# Tuning a minibinder against an Spx/MgsR family regulator

The target is an Spx/MgsR family RNA polymerase-binding regulatory protein from the PVC group.

Target sequence: MDSTLYVIDHCTTCKKGVEFLKVHNIGYKKVSLKEKAPTLLELSSMLEFVKGDVKKLFNTSGLLYKEMNLKDKLMSMSQDEKLILLSREGMLVKRPFLLTKKGGLVGFKEKEWSSLLQSLLK

Starting minibinder: QDAEELLKELEKLIQALERMLNNGKVDYREIKQYKKLFKRLAKKYKKLFKKIKYKKSAKKILKKIKRHLRLIKVLFKDLIEQLKKQKKKKKQ

Co-folded model of the target and the binder:
């Protein structure tokens, strides 16, 4: 039973996520998005946690997102094609990307992370 | 139960196809074997759907199974495209 946290080095919001987990003594496996994207099954689970809003899984402010012209190209892609793209390009994934037994979160928002923590500690 | 077993089998297939796509080594024989497996699992889904589609408790798992079936179809499409690229490079 281990949480997995996908991050990028030198990312301020990622540092907030790491600090949150450390302060609350939550065990986790840290993975660099530069080295490995989340798997298709992990992305599929996260899509459920964001209630089917696949755009939330994309780092829309990122350089790669802009270079690939994804603002326009995503309009012609199916939801499944988007998941496969994310599974192959970790730098497109919204971070921090946290998966746990009780739920998943993208981006750091203290209220959401605190709520998930409460579920985990029960 | 039958629905959870089918879901597990589909997850294993997704992982296998994803590994093949990520490794860059696309083997026609493996694709053919996985397509046979997919056909069997799709038939299991059809039978299972008829059996449990009216049950409220089945709604979530059937939705997951259907999503996995669609994802597998896209994975096969990408693997076939990669195999075509490998053949084209060999001819040059």
């Amino acid at each position: 039973m281990d949480s997995t946290l996908y991050v990028i080095d030198h990312c301020t919001t990622c540092k907030k996520g790491v600090e949150f987990l450390k302060v609350h003594n939550i065990g986790y496996k840290k993975v660099s998005l530069k080295e490995k994207a989340p798997t298709l099954l992990e992305l599929s689970s996260m899509l459920e946690f964001v209630k089917g809003d696949v755009k939330k899984l994309f780092n829309t402010s990122g350089l790669l997102y802009k270079e690939m012209n994804l603002k326009d190209k995503l309009m012609s892609m199916s939801q499944d094609e988007k998941l496969i793209l994310l599974s192959r390009e970790g730098m497109l994934v919204k971070r921090p990307f946290l998966l746990t037994k009780k739920g998943g979160l993208v981006g750091f928002k203290e209220k959401e992370w605190s709520s998930l923590l409460q579920s985990l500690l029960k | 139960q039958d629905a959870e077993e089918l879901l597990k089998e589909l997850e294993k297939l997704i992982q296998a196809l994803e590994r093949m796509l990520n490794n860059g080594k696309v083997d026609y024989r493996e694709i053919k074997q996985y397509k046979k497996l997919f056909k069997r699992l799709a038939k299991k889904y059809k039978k299972l759907f008829k059996k449990i589609k009216y049950k409220k408790s089945a709604k979530k798992i059937l939705k997951k199974i259907k999503r996995h079936l669609r994802l597998i179809k896209v994975l096969f499409k990408d693997l076939i495209e990669q195999l075509k690229k490998q053949k084209k490079k060999k001819k040059q």

All structures and binding outcomes here are computational predictions, and none has been measured.

## Helix 1 and the surface around target L40

Against the starting binder, our first incumbent, E11Q/E18M/R67Y likely loses on binding by a wide margin. Binder E11 rests on target L41, while binder E18 lies against target T39 and L40 and hydrogen bonds to the latter's backbone. Binder R67 only grazes the target. Methionine cannot replace that hydrogen bond, which may explain why the variant has no reliable docked position.

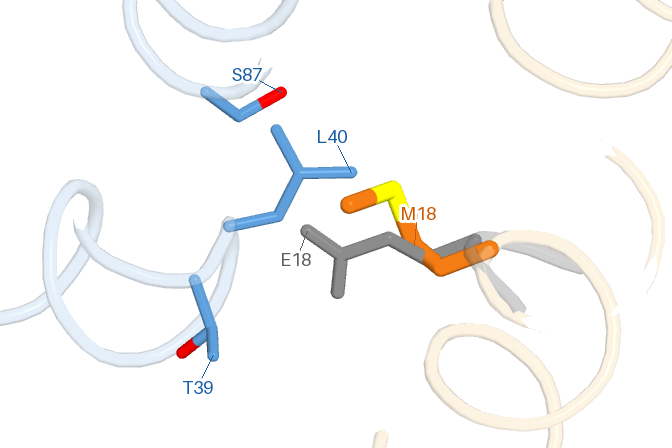
E18M overlaid on the earlier pose near target T39, L40 and S87, with the old side chain gray, the new one orange and target residues blue. In every panel, a dashed line is a polar contact in that particular model; the text follows the consensus of the predictions, so the two can differ.

Judged against the incumbent, E18L/L21R/D78S confers greatly diminished predicted binding. No convincing complex emerges. Leucine removes the hydrogen-bonding group at binder position 18, and arginine brings positive charge to where binder L21 leaned on target R88. Both are likelier culprits than losing binder D78, which hardly reaches target I84.

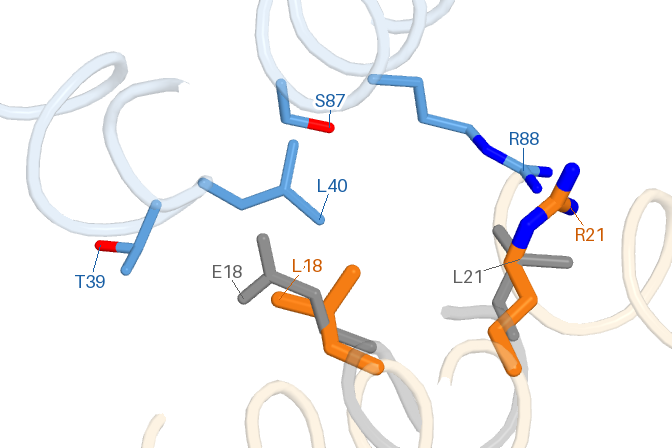
E18L and L21R on the earlier pose, beside target T39, L40 and R88.

E18D/K64Q yields what is expected to be a far looser binder, with no dependable placement. Binder K64 only brushes target E48, so suspicion falls on E18D. Aspartate keeps the charge but is one carbon shorter, and may not reach the backbone of target L40.

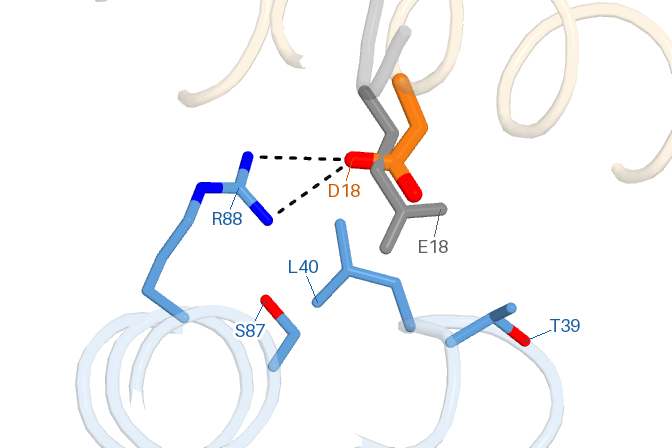
E18D with target T39, L40, S87 and R88.

What L21E/K64Y/L71Y does to modelled binding is weaken it severely. Binder L71 normally nestles among target L40, D80 and I84, where tyrosine may be too bulky. The variant's docking is uncertain, though, and the other edits could share the blame.

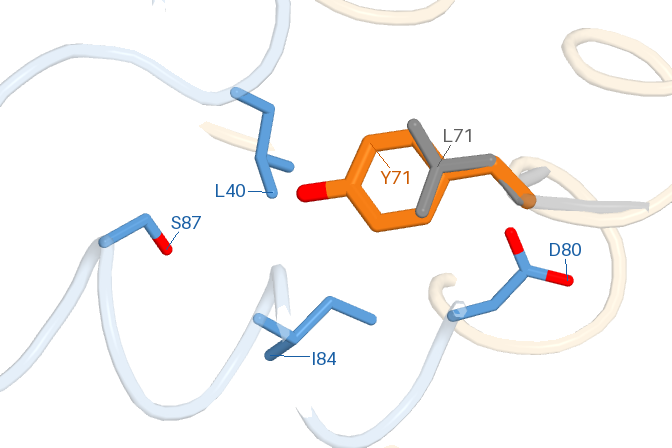
L71Y on the earlier pose, among target L40, D80 and I84.

Predicted affinity following I14K/L21Q/L75Y turns out much lower. Binder I14 covers target L40 and L41, and binder L75 covers target L40 and I84. A charge and a large polar ring plausibly disrupt this greasy cluster, although there is no trustworthy complex to inspect.

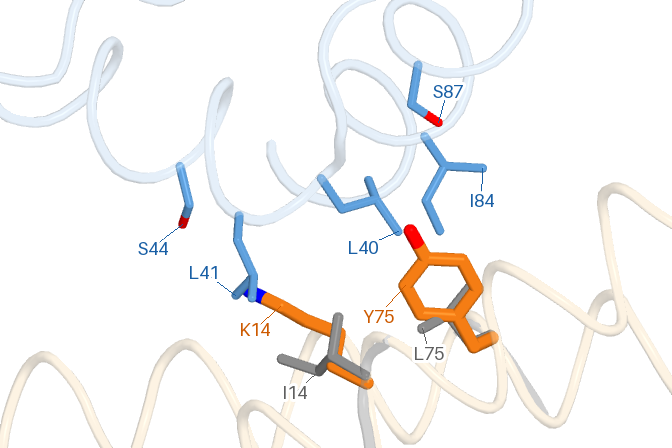
L75Y and I14K on the earlier pose, near target L40, L41 and I84.

## Helix 3 and the target's acidic residues

With K64R/H68Y introduced, computed affinity rises, and this design becomes the incumbent. Both old side chains made only glancing contact. Now binder R64 forms a salt bridge with target E48, and binder Y68 lies against target L41. Arginine's longer reach and tyrosine's larger ring seem to extend the interface, but their contributions cannot be separated.

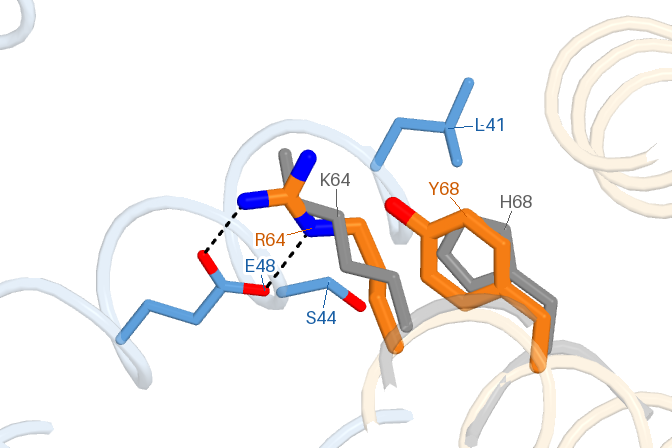
H68Y and K64R with target L41, S44 and E48.

Against the new incumbent, E11D/R70M likely loses heavily on binding. It shortens binder E11, which touched target L41, and removes a positive charge near target D80, leaving no credible docking. Binder R70 scarcely contacts that aspartate in this incumbent, so the contacts do not readily explain so large a loss.

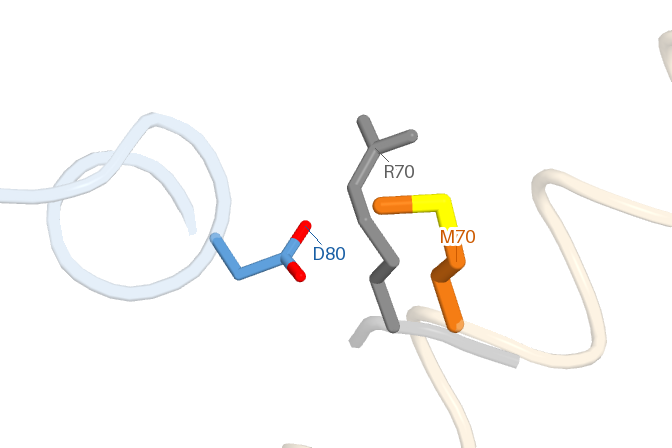
R70M beside target D80.

Judged against the incumbent, V74F/K77R confers essentially no change in predicted binding and is not kept. Phenylalanine adds target E81 to valine's contacts with target D80 and I84, while binder position 77 stays marginal. Elsewhere, gains such as a salt bridge from binder D78 to target R88 may be offset by lost packing at binder L21 and L75.

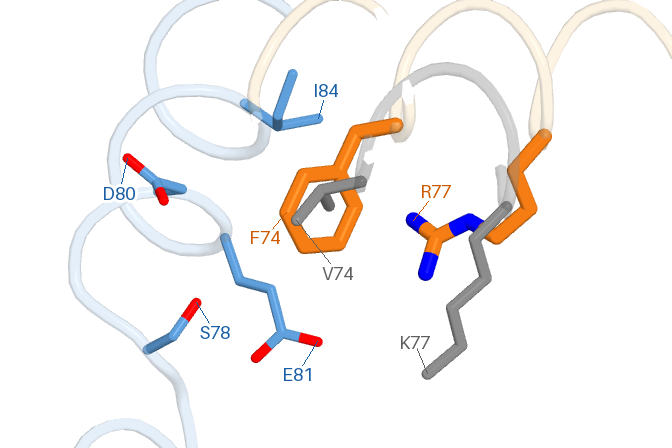
V74F and K77R with target D80, E81 and I84.

Q1M/V74A/Q82M yields a binder predicted to be tighter, and all three edits carry forward. Alanine largely withdraws from target D80 and I84, and neither methionine makes a substantial contact. However, the backbone of binder L21 gains a hydrogen bond to target R88, and binder K77 pairs with target E81. A smaller residue at 74 may let the helices settle differently, though that edit is never tested alone.

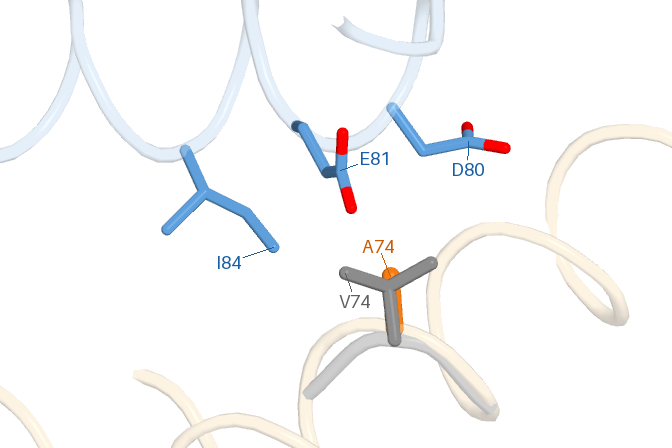
V74A facing target D80, E81 and I84.

## The hydrophobic center and the edge at target R88

What I14L/E18N/L75S is expected to do to binding is weaken it drastically. All three positions contact target L40 in the incumbent, and the variant cannot be placed with confidence. Serine offers much less nonpolar surface than leucine, while asparagine may be too short for the backbone hydrogen bond.

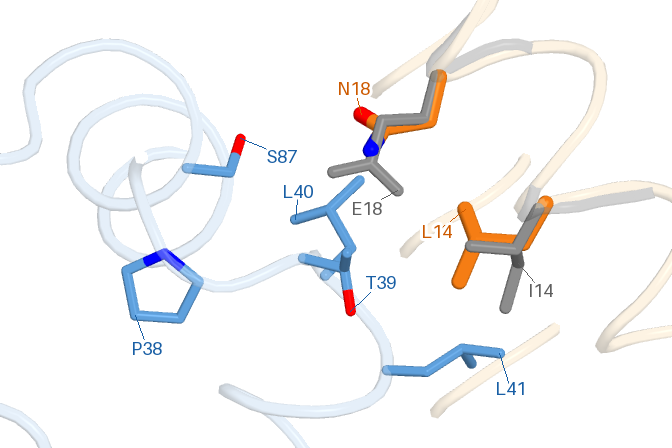
E18N and I14L on the earlier pose, by target T39, L40 and L41.

Computed affinity following Q15N/L21K turns out far lower. Binder K21 puts a positive charge next to target R88, replacing leucine's packing and backbone hydrogen bond with probable repulsion. The shorter binder N15 nearly loses target L41, and binder I14, L71 and L75 each give up a hydrophobic contact.

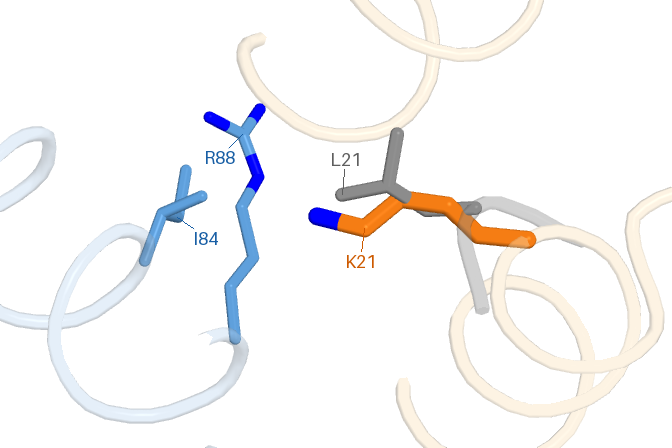
L21K beside target I84 and R88.

With Q15H/N22D/A74I introduced, modelled affinity falls sharply. Binder position 15 lets go of target L41, and position 22 loses its faint touch on target R88. Isoleucine restores packing against target D80 and I84, yet the hydrogen bond and salt bridge that arrived alongside binder A74 disappear. More contact at one position need not help the whole interface.

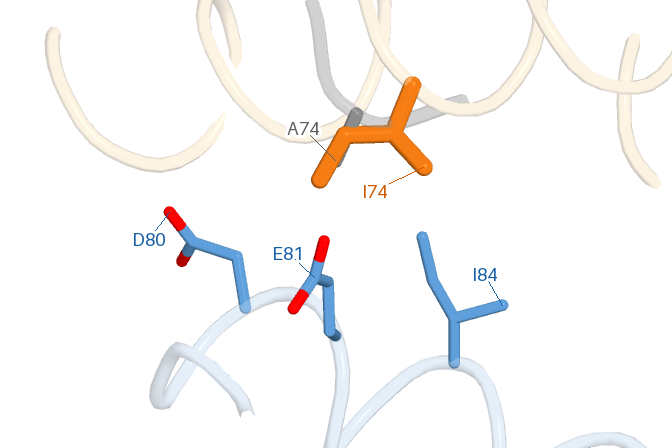
A74I facing target D80, E81 and I84.

Against the incumbent, L71F/L75D likely loses badly on binding, with no well-defined complex. Both binder leucines sat against target L40 and I84. Burying aspartate there should be costly because it must shed water, and phenylalanine may fit the neighboring space poorly.

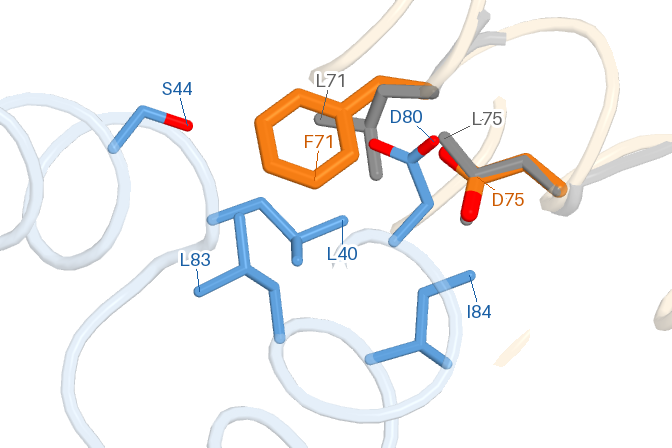
L71F and L75D on the earlier pose, near target L40, D80 and I84.

Judged against the incumbent, L21M/Y68W/R70Y confers diminished predicted binding. Binder M21 adds contact with target I84, and binder W68 with target S44, but the backbone hydrogen bond at 21 and the salt bridge at 70 are gone. Binder R67 switches from target E48 to target D80. The extra packing apparently fails to repay the polar losses.

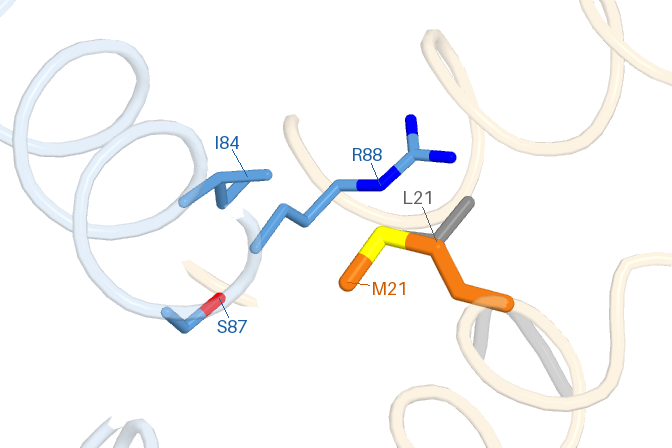
L21M with target I84, S87 and R88.

L21F/R64L yields a binder modelled as roughly equivalent to the incumbent, which stays. Binder F21 still leans on target R88, without the hydrogen bond, while binder L64 gives up the bridge to target E48. Some central packing and the binder K77 bridge also go. New contacts from binder D78 to target R88 and binder R70 to target D80 may compensate.

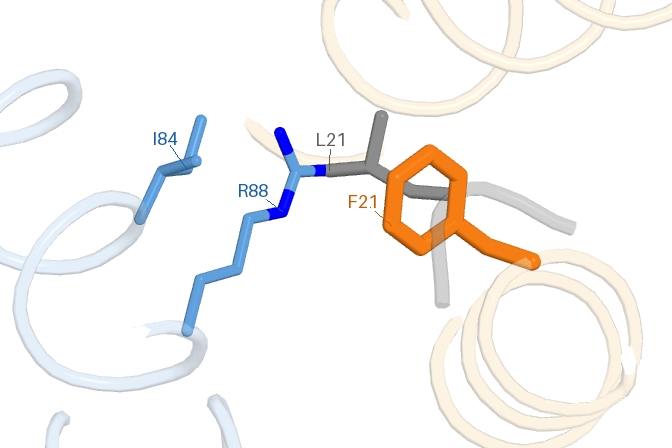
L21F beside target I84 and R88.

What I14F/E18L/L21E does to predicted binding is weaken it greatly, leaving the docking unresolved. It enlarges a side chain that fitted against target L40 and L41 and again removes binder E18's hydrogen bond. Any attraction between binder E21 and target R88 appears insufficient to rescue it.

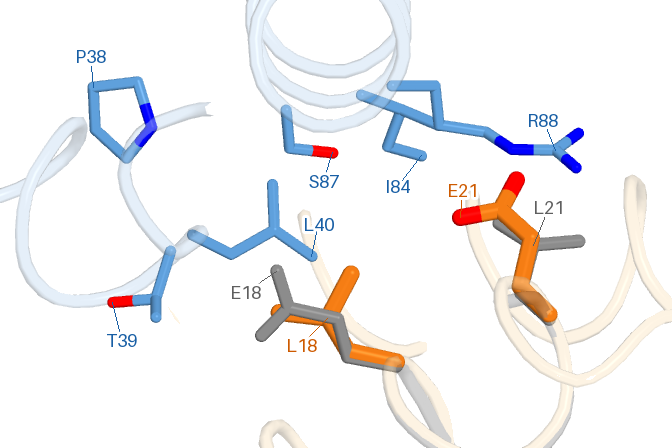
E18L and L21E on the earlier pose, near target T39, L40 and R88.

## Around target L41 and D80

Expected affinity following Y68F/A74N turns out lower. Binder F68 keeps tyrosine's contact with target L41, and binder N74 now presses on target I84. Meanwhile, binder L71, L75 and K77 lose their contacts with target L40, I84 and E81, respectively. Asparagine may be shifting the helix, though a role for the missing hydroxyl cannot be excluded.

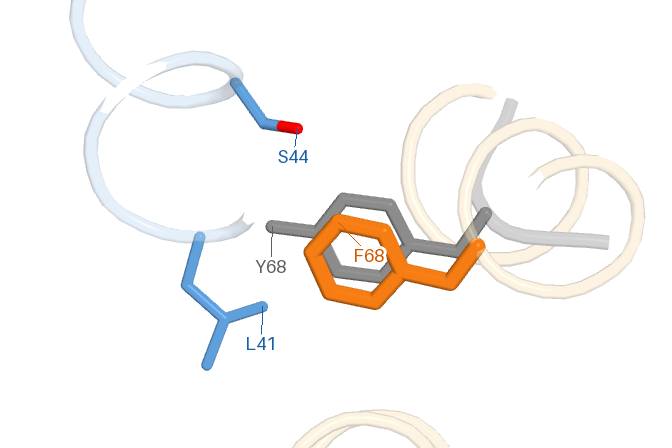
Y68F with target L41 and S44.

With E18P/R70I/L71I introduced, predicted affinity falls steeply, and no clear binding arrangement remains. Proline removes the hydrogen-bonding side chain and may distort binder helix 1. Binder I70 cannot form a salt bridge with target D80, and binder I71 changes the branching of a central side chain.

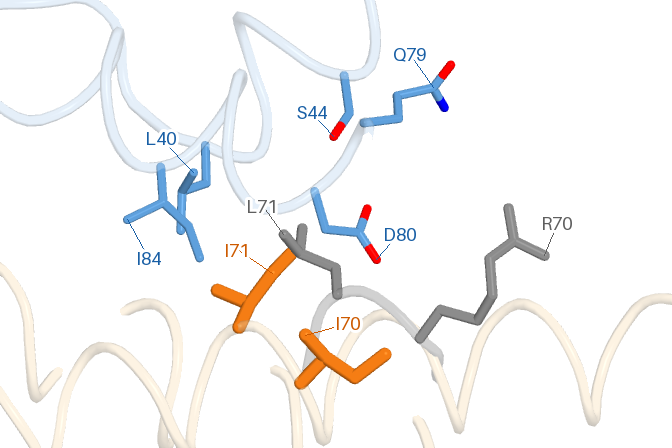
L71I and R70I with target L40, D80 and I84.

Against the incumbent, Q15D/N22W likely loses on binding by a long way. Aspartate barely reaches target L41, where glutamine made solid contact. Binder position 22 goes from skimming target R88 to resting on target K36, and binder L21 loses its backbone hydrogen bond. Either edit could be responsible.

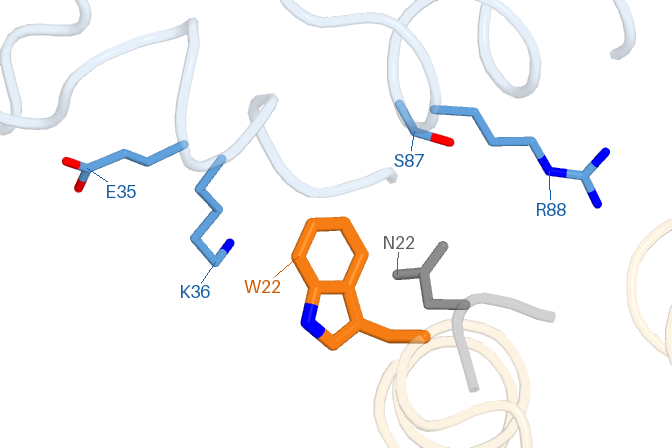
N22W with target E35, K36, S87 and R88.

## What this target wants from a binder

The best design overall is Q1M/K64R/H68Y/V74A/Q82M, with a confidently modelled interface and far better predicted binding than the start.

Final sequence: MDAEELLKELEKLIQALERMLNNGKVDYREIKQYKKLFKRLAKKYKKLFKKIKYKKSAKKILKRIKRYLRLIKALFKDLIEMLKKQKKKKKQ

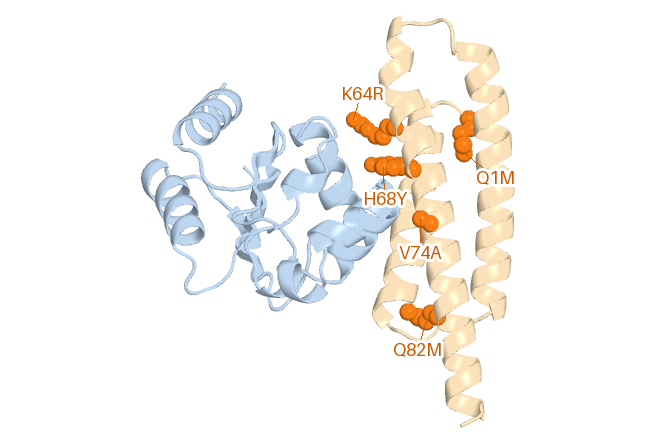
The whole final complex, with the target pale blue, the binder pale orange and side chains that differ from the start as orange spheres.

The predictions favor an aliphatic center, with binder I14, L71 and L75 covering target L40, L41 and I84. Beside it, they favor glutamate at binder position 18, reaching the backbone of target L40. Every design that replaces one of these four fares far worse, although always with other edits present. The same holds for binder E11 and Q15, which flank target L41.

Around that center, they favor a nonpolar side chain at binder position 21 against target R88, tyrosine at 68 against target L41, and alanine at 74, though phenylalanine there is tolerated in a design that ties with its valine parent. Basic residues suit the acidic edge: binder R64 and R67 pair with target E48, binder R70 with target D80, and binder K77 with target E81. Some of these bridges appear replaceable, since one design loses those at 64 and 77 and still ties.

The predictions argue against charged, polar or aromatic replacements in the aliphatic center, shorter side chains at binder positions 11, 15 and 18, and positive charge facing target R88. Added bulk also deserves caution wherever it costs an existing hydrogen bond or salt bridge.